The target is a DUF4189 domain-containing protein from Pseudomonadota.

Target sequence: MRESRYGAVAVYFTNGLWDSRKMFASVHGINSVQRARQMALQACNRKSGRTCKIYFDYGNQCASVVMGQSSQGLEGFPGLSTQRGQAALDAMQKCLAANAKGCEFVMQEECSLPIY

Starting antibody Fv, numbered sequentially along each chain: VH: QVQLQQSDAELVKPGASVKISCKASGYNLIFSQMHWVKQKPEQGLEWIGYIDFFDDVTKYNEKFKGKATLTADKSSSTAYMQLNSLTSEDSAVYFCKMNSQGYWGQGTTLTVSS VL: DIVMTQSQKFMSTSLGNRVSVTCKASQNVRNRVAWFQQKPGQSPKTLIYSASSRASGVPDRFTGSGSGTDFTLTINNVQSEDLAEYFCQQAYSVPLTFGGGTKLEIK

Folding the sequences together gives this model.
């Protein structure tokens, strides 16, 4: 019987005009999306000492996040895939396709794949 | 791609208030600010302030404190600017702008007339 | 407040020429300068951000240069559609401030 697994990513972000601070925390492999979200927020709040917010959640997939600088400012590019290794590639490809500068991972690939 | 759609032109009487909206589409706004700019005919551009979509923190040009109030509704991706105690000096075109150097909305003309 | 000064209010040129619009900041703003184009009856359009980075869709005949206090927008091979007013803006500190604008006329 297939059992779903979930992850969530929480962020604290302050954006000055030319200086920003960002802090990410994530959890993966959780059996409830609500628990994943709560755990990600708690981890992010502890790590940052601030009140974080959910950036996104995901299920039965791997996830990664790249950030880069475009004419719109600092942008995040989540990558998702059911195949290991492909979420990181997806995130980077999205950043490069947006012609953003300084594309760098802020969340290495993590997987919340189903358990059989 | 971000698109900014502002509310329609307003004709109002002195002393009234008006609330101008700016709806963003095409991107997750958690890392974004909405800036507001005033332009009067034959005059330059004046920065009013911004609101940060992450935490609703606002910064105001001191000139506009008490005149303008910036709010945001993250669920609708919409920022608002309320202008209070309107006078003829408030007649202008008002723009929203995504972040400090990003895209501009189409503008909302405000006419304050007796 | 940081004052952004565009010393020329009007400039006139011919098609195909090169023009330079200048902007001086009253203090160091690093590279936190944008250039906007505003055609009559339209909203401003971002041309240059971070002093020298061209915004998406902007022709490469528009270039930005400078850092610190002295900034230049250069328009090479001026076209008829470049009839507009050009503004600089600093985004280094609040309040954000704009230059007074430079109107470009094309003979």
């Amino acid at each position: 019987m297939r059992e779903s697994r979930y992850g969530a990513v929480a962020v604290y972000f302050t954006n000055g005009l030319w200086d920003s601070r960002k802090m990410f925390a994530s959890v993966h492999g959780i059996n409830s999306v609500q628990r994943a979200r709560q755990m990600a927020l708690q981890a992010c709040n502890r790590k940052s000492g601030r009140t974080c917010k959910i950036y996104f959640d995901y299920g039965n997939q791997c996830a990664s996040v790249v950030m880069g600088q475009s004419s719109q400012g600092l942008e995040g590019f989540p990558g998702l895939s059911t195949q290991r290794g492909q979420a990181a590639l997806d995130a980077m490809q999205k950043c490069l396709a947006a012609n953003a500068k300084g594309c760098e991972f802020v969340m290495q690939e993590e997987c919340s794949l189903p358990i059989y | 791609q971000v698109q900014l759609q502002q509310s329609d032109a307003e004709l109002v009487k002195p002393g009234a208030s008006v609330k101008i909206s700016c709806k963003a589409s095409g991107y997750n706004l958690i890392f974004s600010q909405m800036h507001w700019v005033k332009q009067k005919p034959e005059q330059g551009l004046e920065w009013i302030g911004y609101i940060d979509f992450f935490d609703d923190v606002t910064k105001y040009n001191e000139k506009f404190k008490g005149k303008a109030t910036l709010t945001a509704d993250k669920s609708s991706s919409t920022a608002y600017m309320q202008l209070n105690s309107l006078t003829s000096e408030d007649s202008a075109v008002y723009f929203c702008k995504m972040n400090s150097q990003g895209y501009w909305g189409q503008g909302t003309t405000l006419t304050v007339s007796s | 407040d940081i004052v952004m000064t565009q010393s020329q209010k009007f400039m006139s040129t011919s098609l195909g020429n090169r023009v330079s619009v200048t902007c001086k900041a009253s203090q160091n703003v690093r590279n936190r300068v944008a250039w906007f184009q505003q055609k009559p009856g339209q909203s401003p359009k971002t041309l240059i951000y971070s002093a020298s980075s061209r915004a998406s869709g902007v022709p490469d005949r528009f270039t930005g240069s400078g850092s610190g206090t002295d900034f230049t927008l250069t328009i090479n091979n001026v076209q008829s559609e470049d009839l507009a007013e050009y503004f600089c803006q600093q985004a280094y500190s609040v309040p954000l401030t704009f230059g007074g604008g430079t109107k470009l006329e094309i003979k």

Nothing here was measured: all structures and binding effects are computed predictions.

## Round 1

What do VL R32->K (CDR-L1) and VL S53->N (CDR-L2) do to the starting design?

They are predicted to stabilize the complex. VL K32 still lies against target W18, though arginine's hydrogen bond to that residue's backbone is gone. VL N53 rests on target K101, which the shorter serine only grazed. That extra reach may explain the gain, but the mutations were not tested separately. Both enter the template, the best design so far.

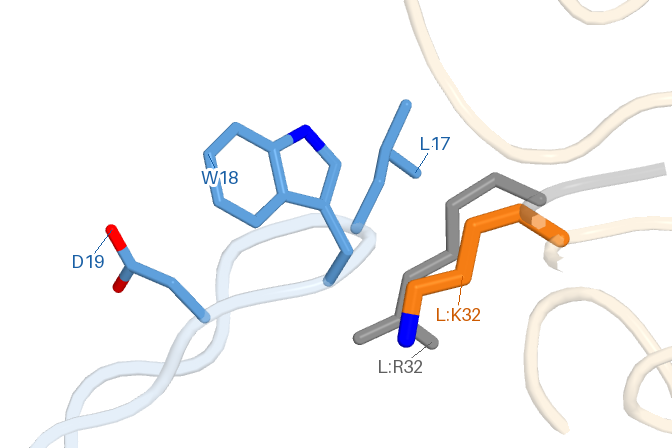
VL R32->K near target L17, W18 and D19, with the old side chain gray, the new one orange and the target blue. Each close-up shows one of several predicted models, with close polar atoms joined by dashes; the discussion ignores those that don't recur across predictions.

## Round 2

How does the template take VH F54->I (CDR-H2) with VL N53->Y?

The predicted effect is strongly negative, and no reliable binding arrangement emerges. VH F54 lay against target strand residues V11, Y12, F13 and K53, with its backbone hydrogen-bonded to the last. Isoleucine may cover that surface poorly, or tyrosine may crowd target K101. Neither is kept.

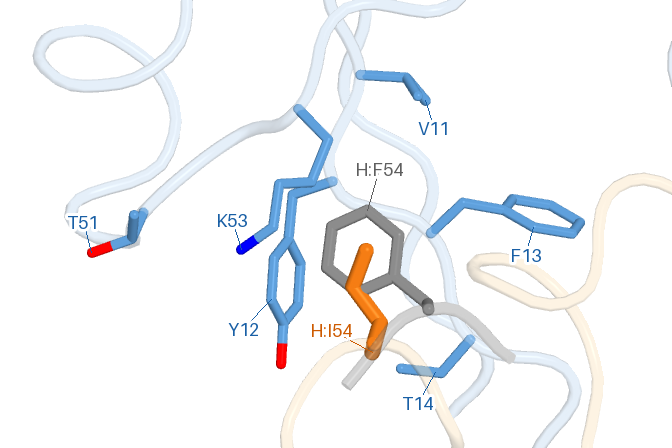
VH F54->I beside target V11, Y12, F13 and K53.

## Round 3

What about VL K32->R with VL N53->T?

This pair is predicted to be harmful, so the template stands. Arginine meets target W18 as lysine did, without regaining its hydrogen bond, and threonine meets target K101 as asparagine did. The contacts do not explain the loss.

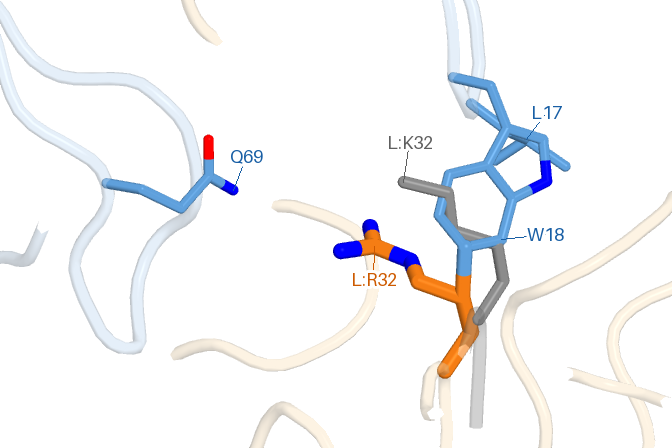
VL K32->R near target L17, W18 and Q69.

## Round 4

What follows from VH N99->G and VH Q101->S, both in CDR-H3?

The predicted effect is positive, and both join the template. VH N99 leaned on target Q72 and hydrogen-bonded to its backbone, whereas glycine hardly reaches it. VH 101 only brushes target S71 before and after. Smaller residues might let the two loops settle together, but these contacts offer no clear reason.

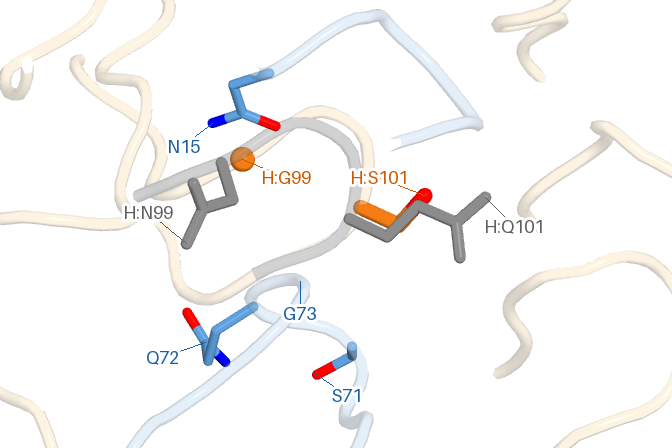
VH N99->G and VH Q101->S near target S71, Q72 and G73.

## Round 5

How do VH D52->N (CDR-H2) and VL Y92->D (CDR-L3) fare?

They are predicted to be helpful and are carried forward. VH N52 hydrogen-bonds to the backbone of target N15, which aspartate scarcely touched. Unlike charged aspartate, an amide can donate a hydrogen bond as well as accept one.

VL D92 gives up tyrosine's packing and backbone hydrogen bond with target W18, but the VL A91 backbone now bonds to W18 instead. VL Y49 also gains a hydrogen bond to the backbone of target N99, and the VL R54 backbone bonds to that same residue. The benefit may come from this wider rearrangement.

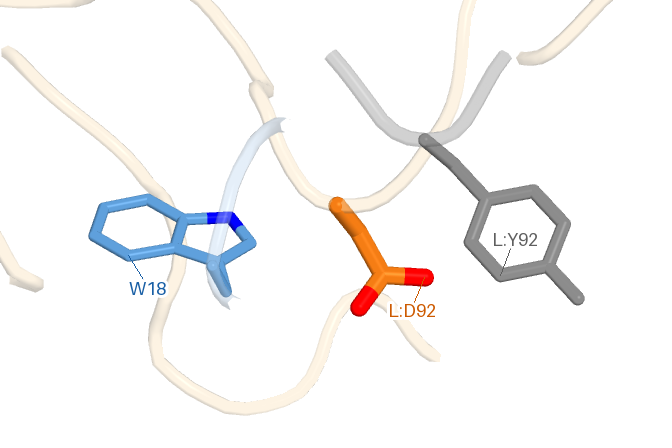
VL Y92->D beside target W18.

## Round 6

What happens with VH N52->D and VL K32->Y?

They are predicted to destabilize the complex severely, leaving its geometry uncertain, and are dropped. Aspartate probably forfeits the bond to target N15, while a rigid ring may fit against target W18 less well than flexible lysine.

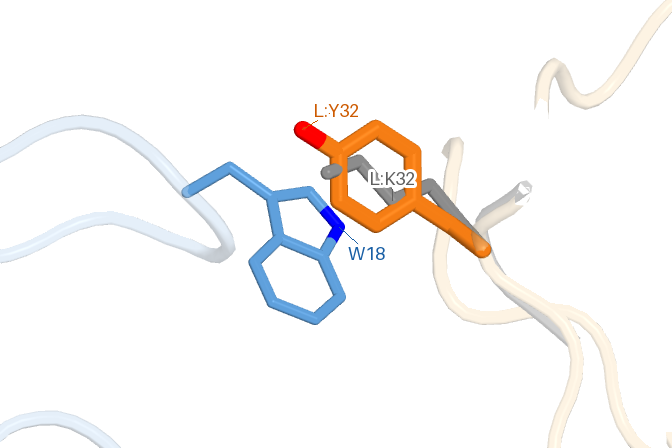
VL K32->Y beside target W18, laid onto the template's pose.

## Round 7

What is the effect of VH F31->R (CDR-H1) with VL K32->W?

The pair is predicted to be very harmful, with no dependable fit, and is discarded. VH F31 sat among target V11, F13, F24, Y55, M67 and G76. Burying a charge in this largely hydrophobic patch is probably costly, and tryptophan may also crowd target W18.

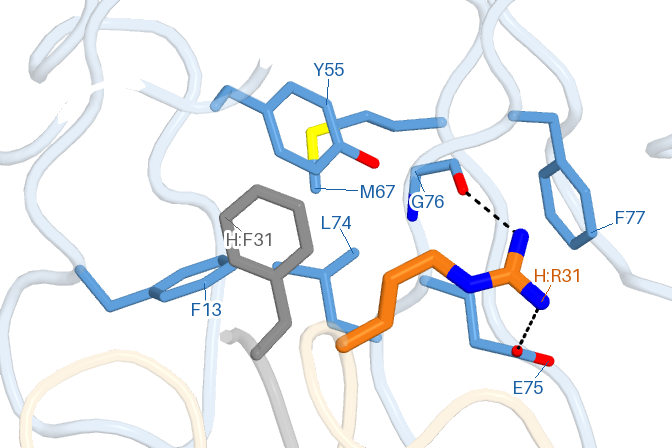
VH F31->R near target F13, Y55, M67 and G76.

## Round 8

And VH G99->N with VL K32->Y?

The predicted effect is sharply negative, the antibody cannot be placed reliably, and the template stays. Asparagine was accommodated beside target Q72 in earlier designs, so suspicion falls on the tyrosine next to target W18, shared with round 6.

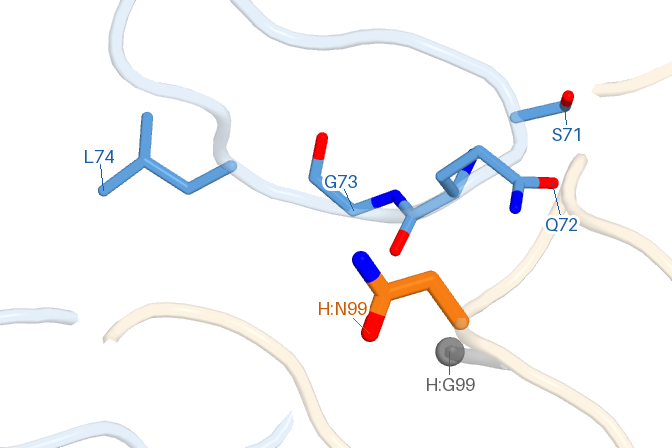
VH G99->N near target S71, Q72 and G73, laid onto the template's pose.

## Round 9

What comes of VH Y27->F (CDR-H1) and VL A91->V (CDR-L3)?

They are predicted to destabilize the complex greatly and are set aside. VH 27 trades a glancing touch on target Q72 for packing on target P78, and VL S56 gains a hydrogen bond to the backbone of target A97. However, VL 91 loses its backbone bond to target W18, and VL V94 leaves target L17. Branched valine may push CDR-L3 away from that target loop.

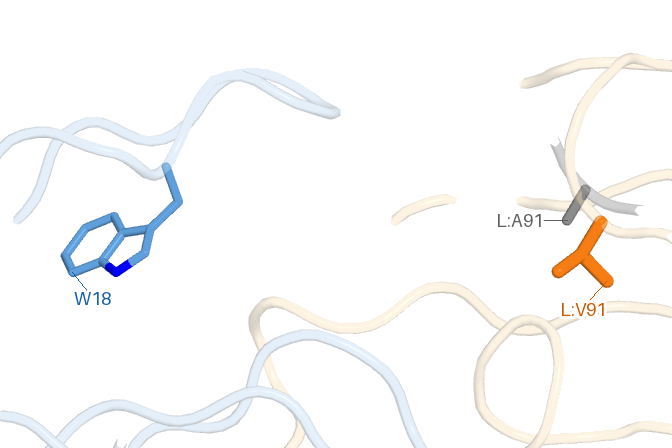
VL A91->V beside target W18.

## Round 10

How does VH Y50->S with VL R54->K, in the two CDR2 loops, compare?

It is predicted to be highly harmful, yields no trustworthy arrangement, and is not kept. Serine is probably too short to replace the VH Y50 ring against target L17. VL R54 bonded to target N99 through its backbone, which lysine retains, making that mutation the less obvious cause.

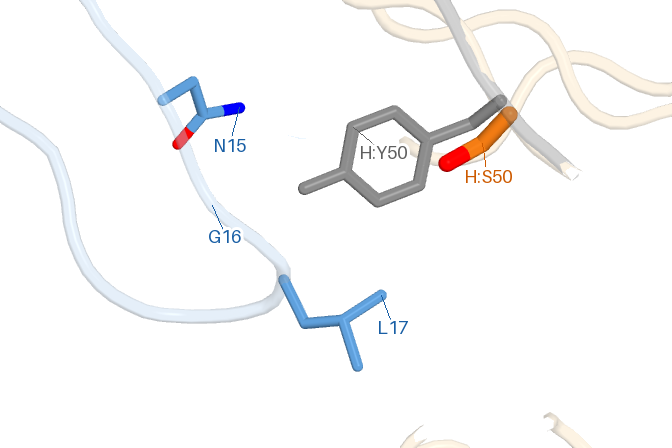
VH Y50->S near target N15, G16 and L17, laid onto the template's pose.

## Round 11

What do VH F31->V and VL L96->W (CDR-L3) bring?

A large negative effect is predicted, with the binding mode unresolved, so the template holds. Valine is hydrophobic but probably underfills the patch around target F13 and M67. Tryptophan may overfill the space where leucine met target L17.

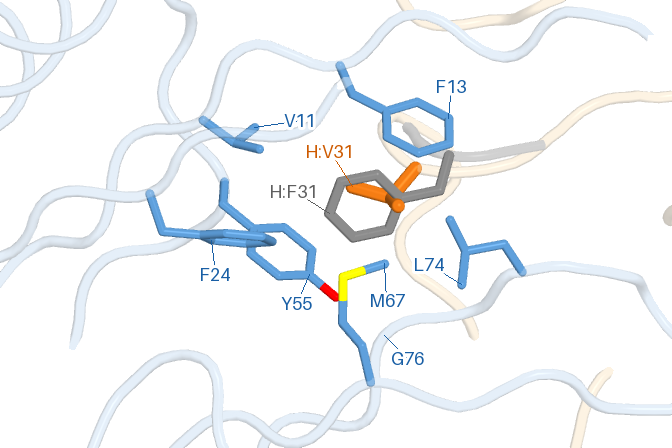
VH F31->V among target V11, F13, F24, Y55 and M67.

## Round 12

What about VH Y50->F with VL K32->R?

These are predicted to destabilize the complex substantially, and neither is adopted. Arginine still lies on target W18, but phenylalanine has no lasting target contact where tyrosine met L17. Together with round 10, this suggests VH 50 needs both ring and hydroxyl, although arginine also featured in round 3's loss.

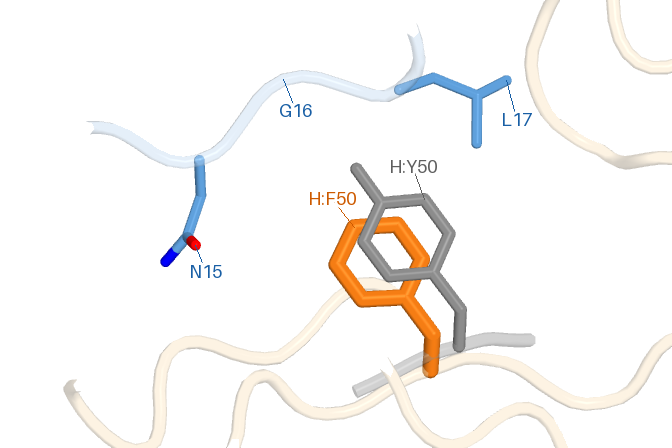
VH Y50->F near target N15, G16 and L17.

## Round 13

How does the template respond to VH G99->N and VL S50->I (CDR-L2)?

The pair is predicted to be harmless but no improvement, so the template remains. VH N99 regains its hydrogen bond to the target Q72 backbone and rests on Q72 and G73. VL I50 packs against target W18, which serine only skimmed. VH Y27 bonds to target E75 and VH S101 to the target S71 backbone, while VH M98 loses target Q72.

More contacts need not mean better predicted binding. Tolerance of asparagine here also points to VL Y32 as round 8's problem.

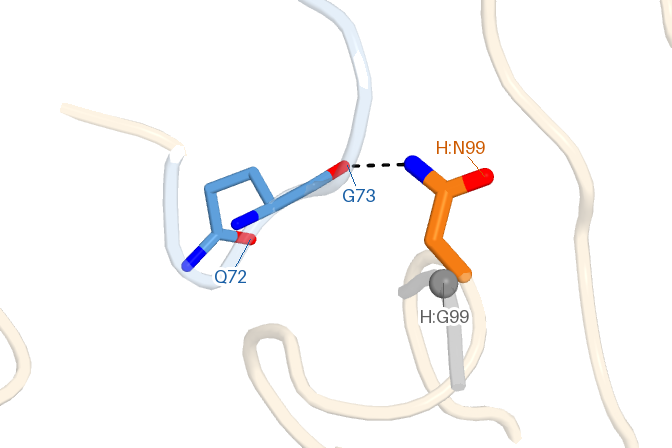
VH G99->N beside target Q72 and G73.

## Round 14

What results from VH F54->T and VL A91->E?

The predicted effect is heavily negative, with no credible placement, and both are dropped. Threonine, like isoleucine, probably cannot match phenylalanine's flat face against target V11, Y12 and F13. Glutamate adds bulk and charge where alanine's backbone bonded to target W18. Either could be responsible.

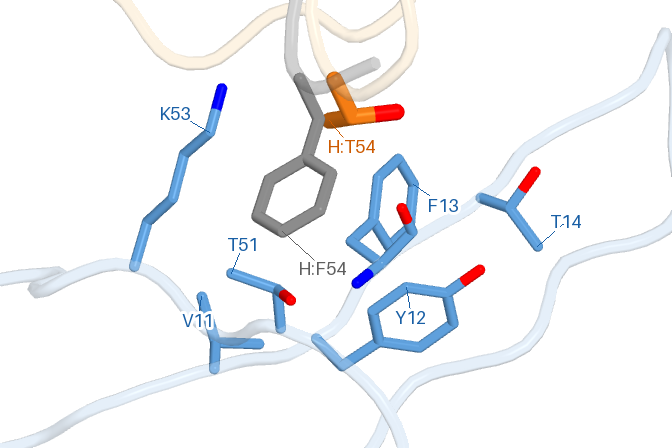
VH F54->T near target V11, Y12, F13 and K53, laid onto the template's pose.

## Round 15

How do VH G102->W (CDR-H3) and VL Y49->R (framework) turn out?

They are predicted to be very harmful, leave the docking uncertain, and are not retained. VH G102 made a backbone-to-backbone hydrogen bond with target S71, a close approach that tryptophan may block. VL Y49 lay on target S70 and S71 and bonded to target N99. Arginine removes that ring and brings positive charge near target K101.

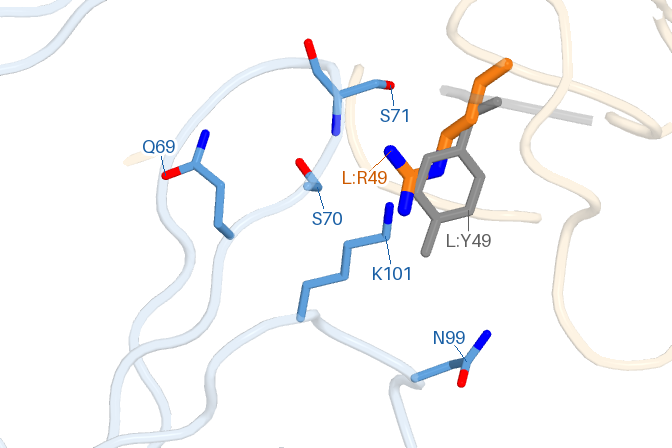
VL Y49->R near target S70, S71, N99 and K101.

## Round 16

What happens with VH N52->D and VL R30->K (CDR-L1)?

They are predicted to destabilize the complex, and the template is unchanged. VH D52 loses the hydrogen bond to target N15, and VL K30 loses arginine's faint touch on target W18. The lost bond is the likelier cause, consistent with round 5. This decline is milder than round 6's, again implicating VL Y32 there.

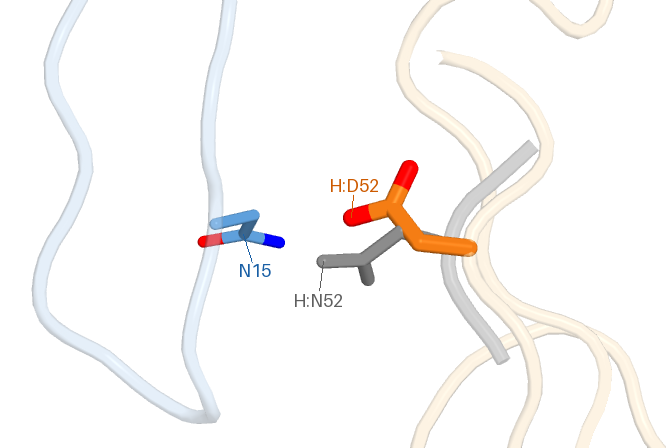
VH N52->D beside target N15.

## The resulting design

The best design is the round 5 template, carrying VH D52->N, N99->G and Q101->S with VL R32->K, S53->N and Y92->D. It is predicted to bind far better than the start, with a confidently modelled interface.

Its sequence: VH: QVQLQQSDAELVKPGASVKISCKASGYNLIFSQMHWVKQKPEQGLEWIGYINFFDDVTKYNEKFKGKATLTADKSSSTAYMQLNSLTSEDSAVYFCKMGSSGYWGQGTTLTVSS VL: DIVMTQSQKFMSTSLGNRVSVTCKASQNVRNKVAWFQQKPGQSPKTLIYSASNRASGVPDRFTGSGSGTDFTLTINNVQSEDLAEYFCQQADSVPLTFGGGTKLEIK

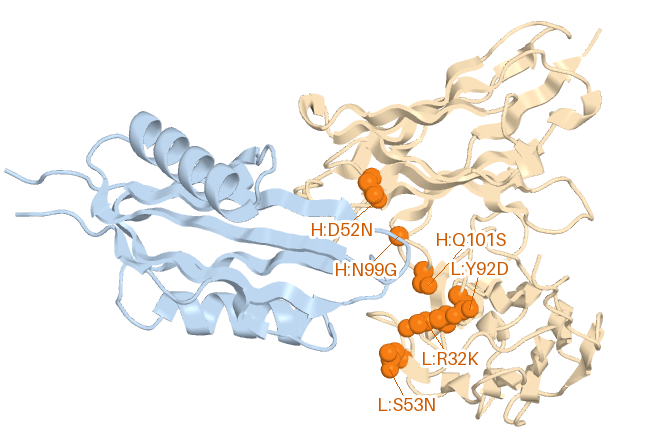
The whole final complex, with the target pale blue, the binder pale orange and side chains that differ from the start as orange spheres.

## What this target wants

Because mutations came in pairs, preferences at single positions are inferences. On the target's strands, from V11 and F13 to Y55 and M67, the predictions favor broad hydrophobic coverage by phenylalanines at VH 31 and 54, supported by VH I30.

Along the target's N15 to W18 stretch, they favor hydrogen bonds to the backbone from the amides of VH Q33 and N52. VH Y50, VL V94 and VL L96 enclose target L17, while flexible VL K32 and the backbone of small VL A91 engage target W18.

Around target S70 to Q72, they favor glycine at VH 102 and tyrosine at VL 49, with VH 99 accepting glycine or asparagine. VL Y49 and the VL R54 backbone also hold target N99, and VL N53 meets target K101.

The predictions argue against shrinking or charging the key aromatic residues, removing the VH Y50 hydroxyl, placing aspartate at VH 52, or adding bulk at VL 32, VL 91, VL 96 or VH 102.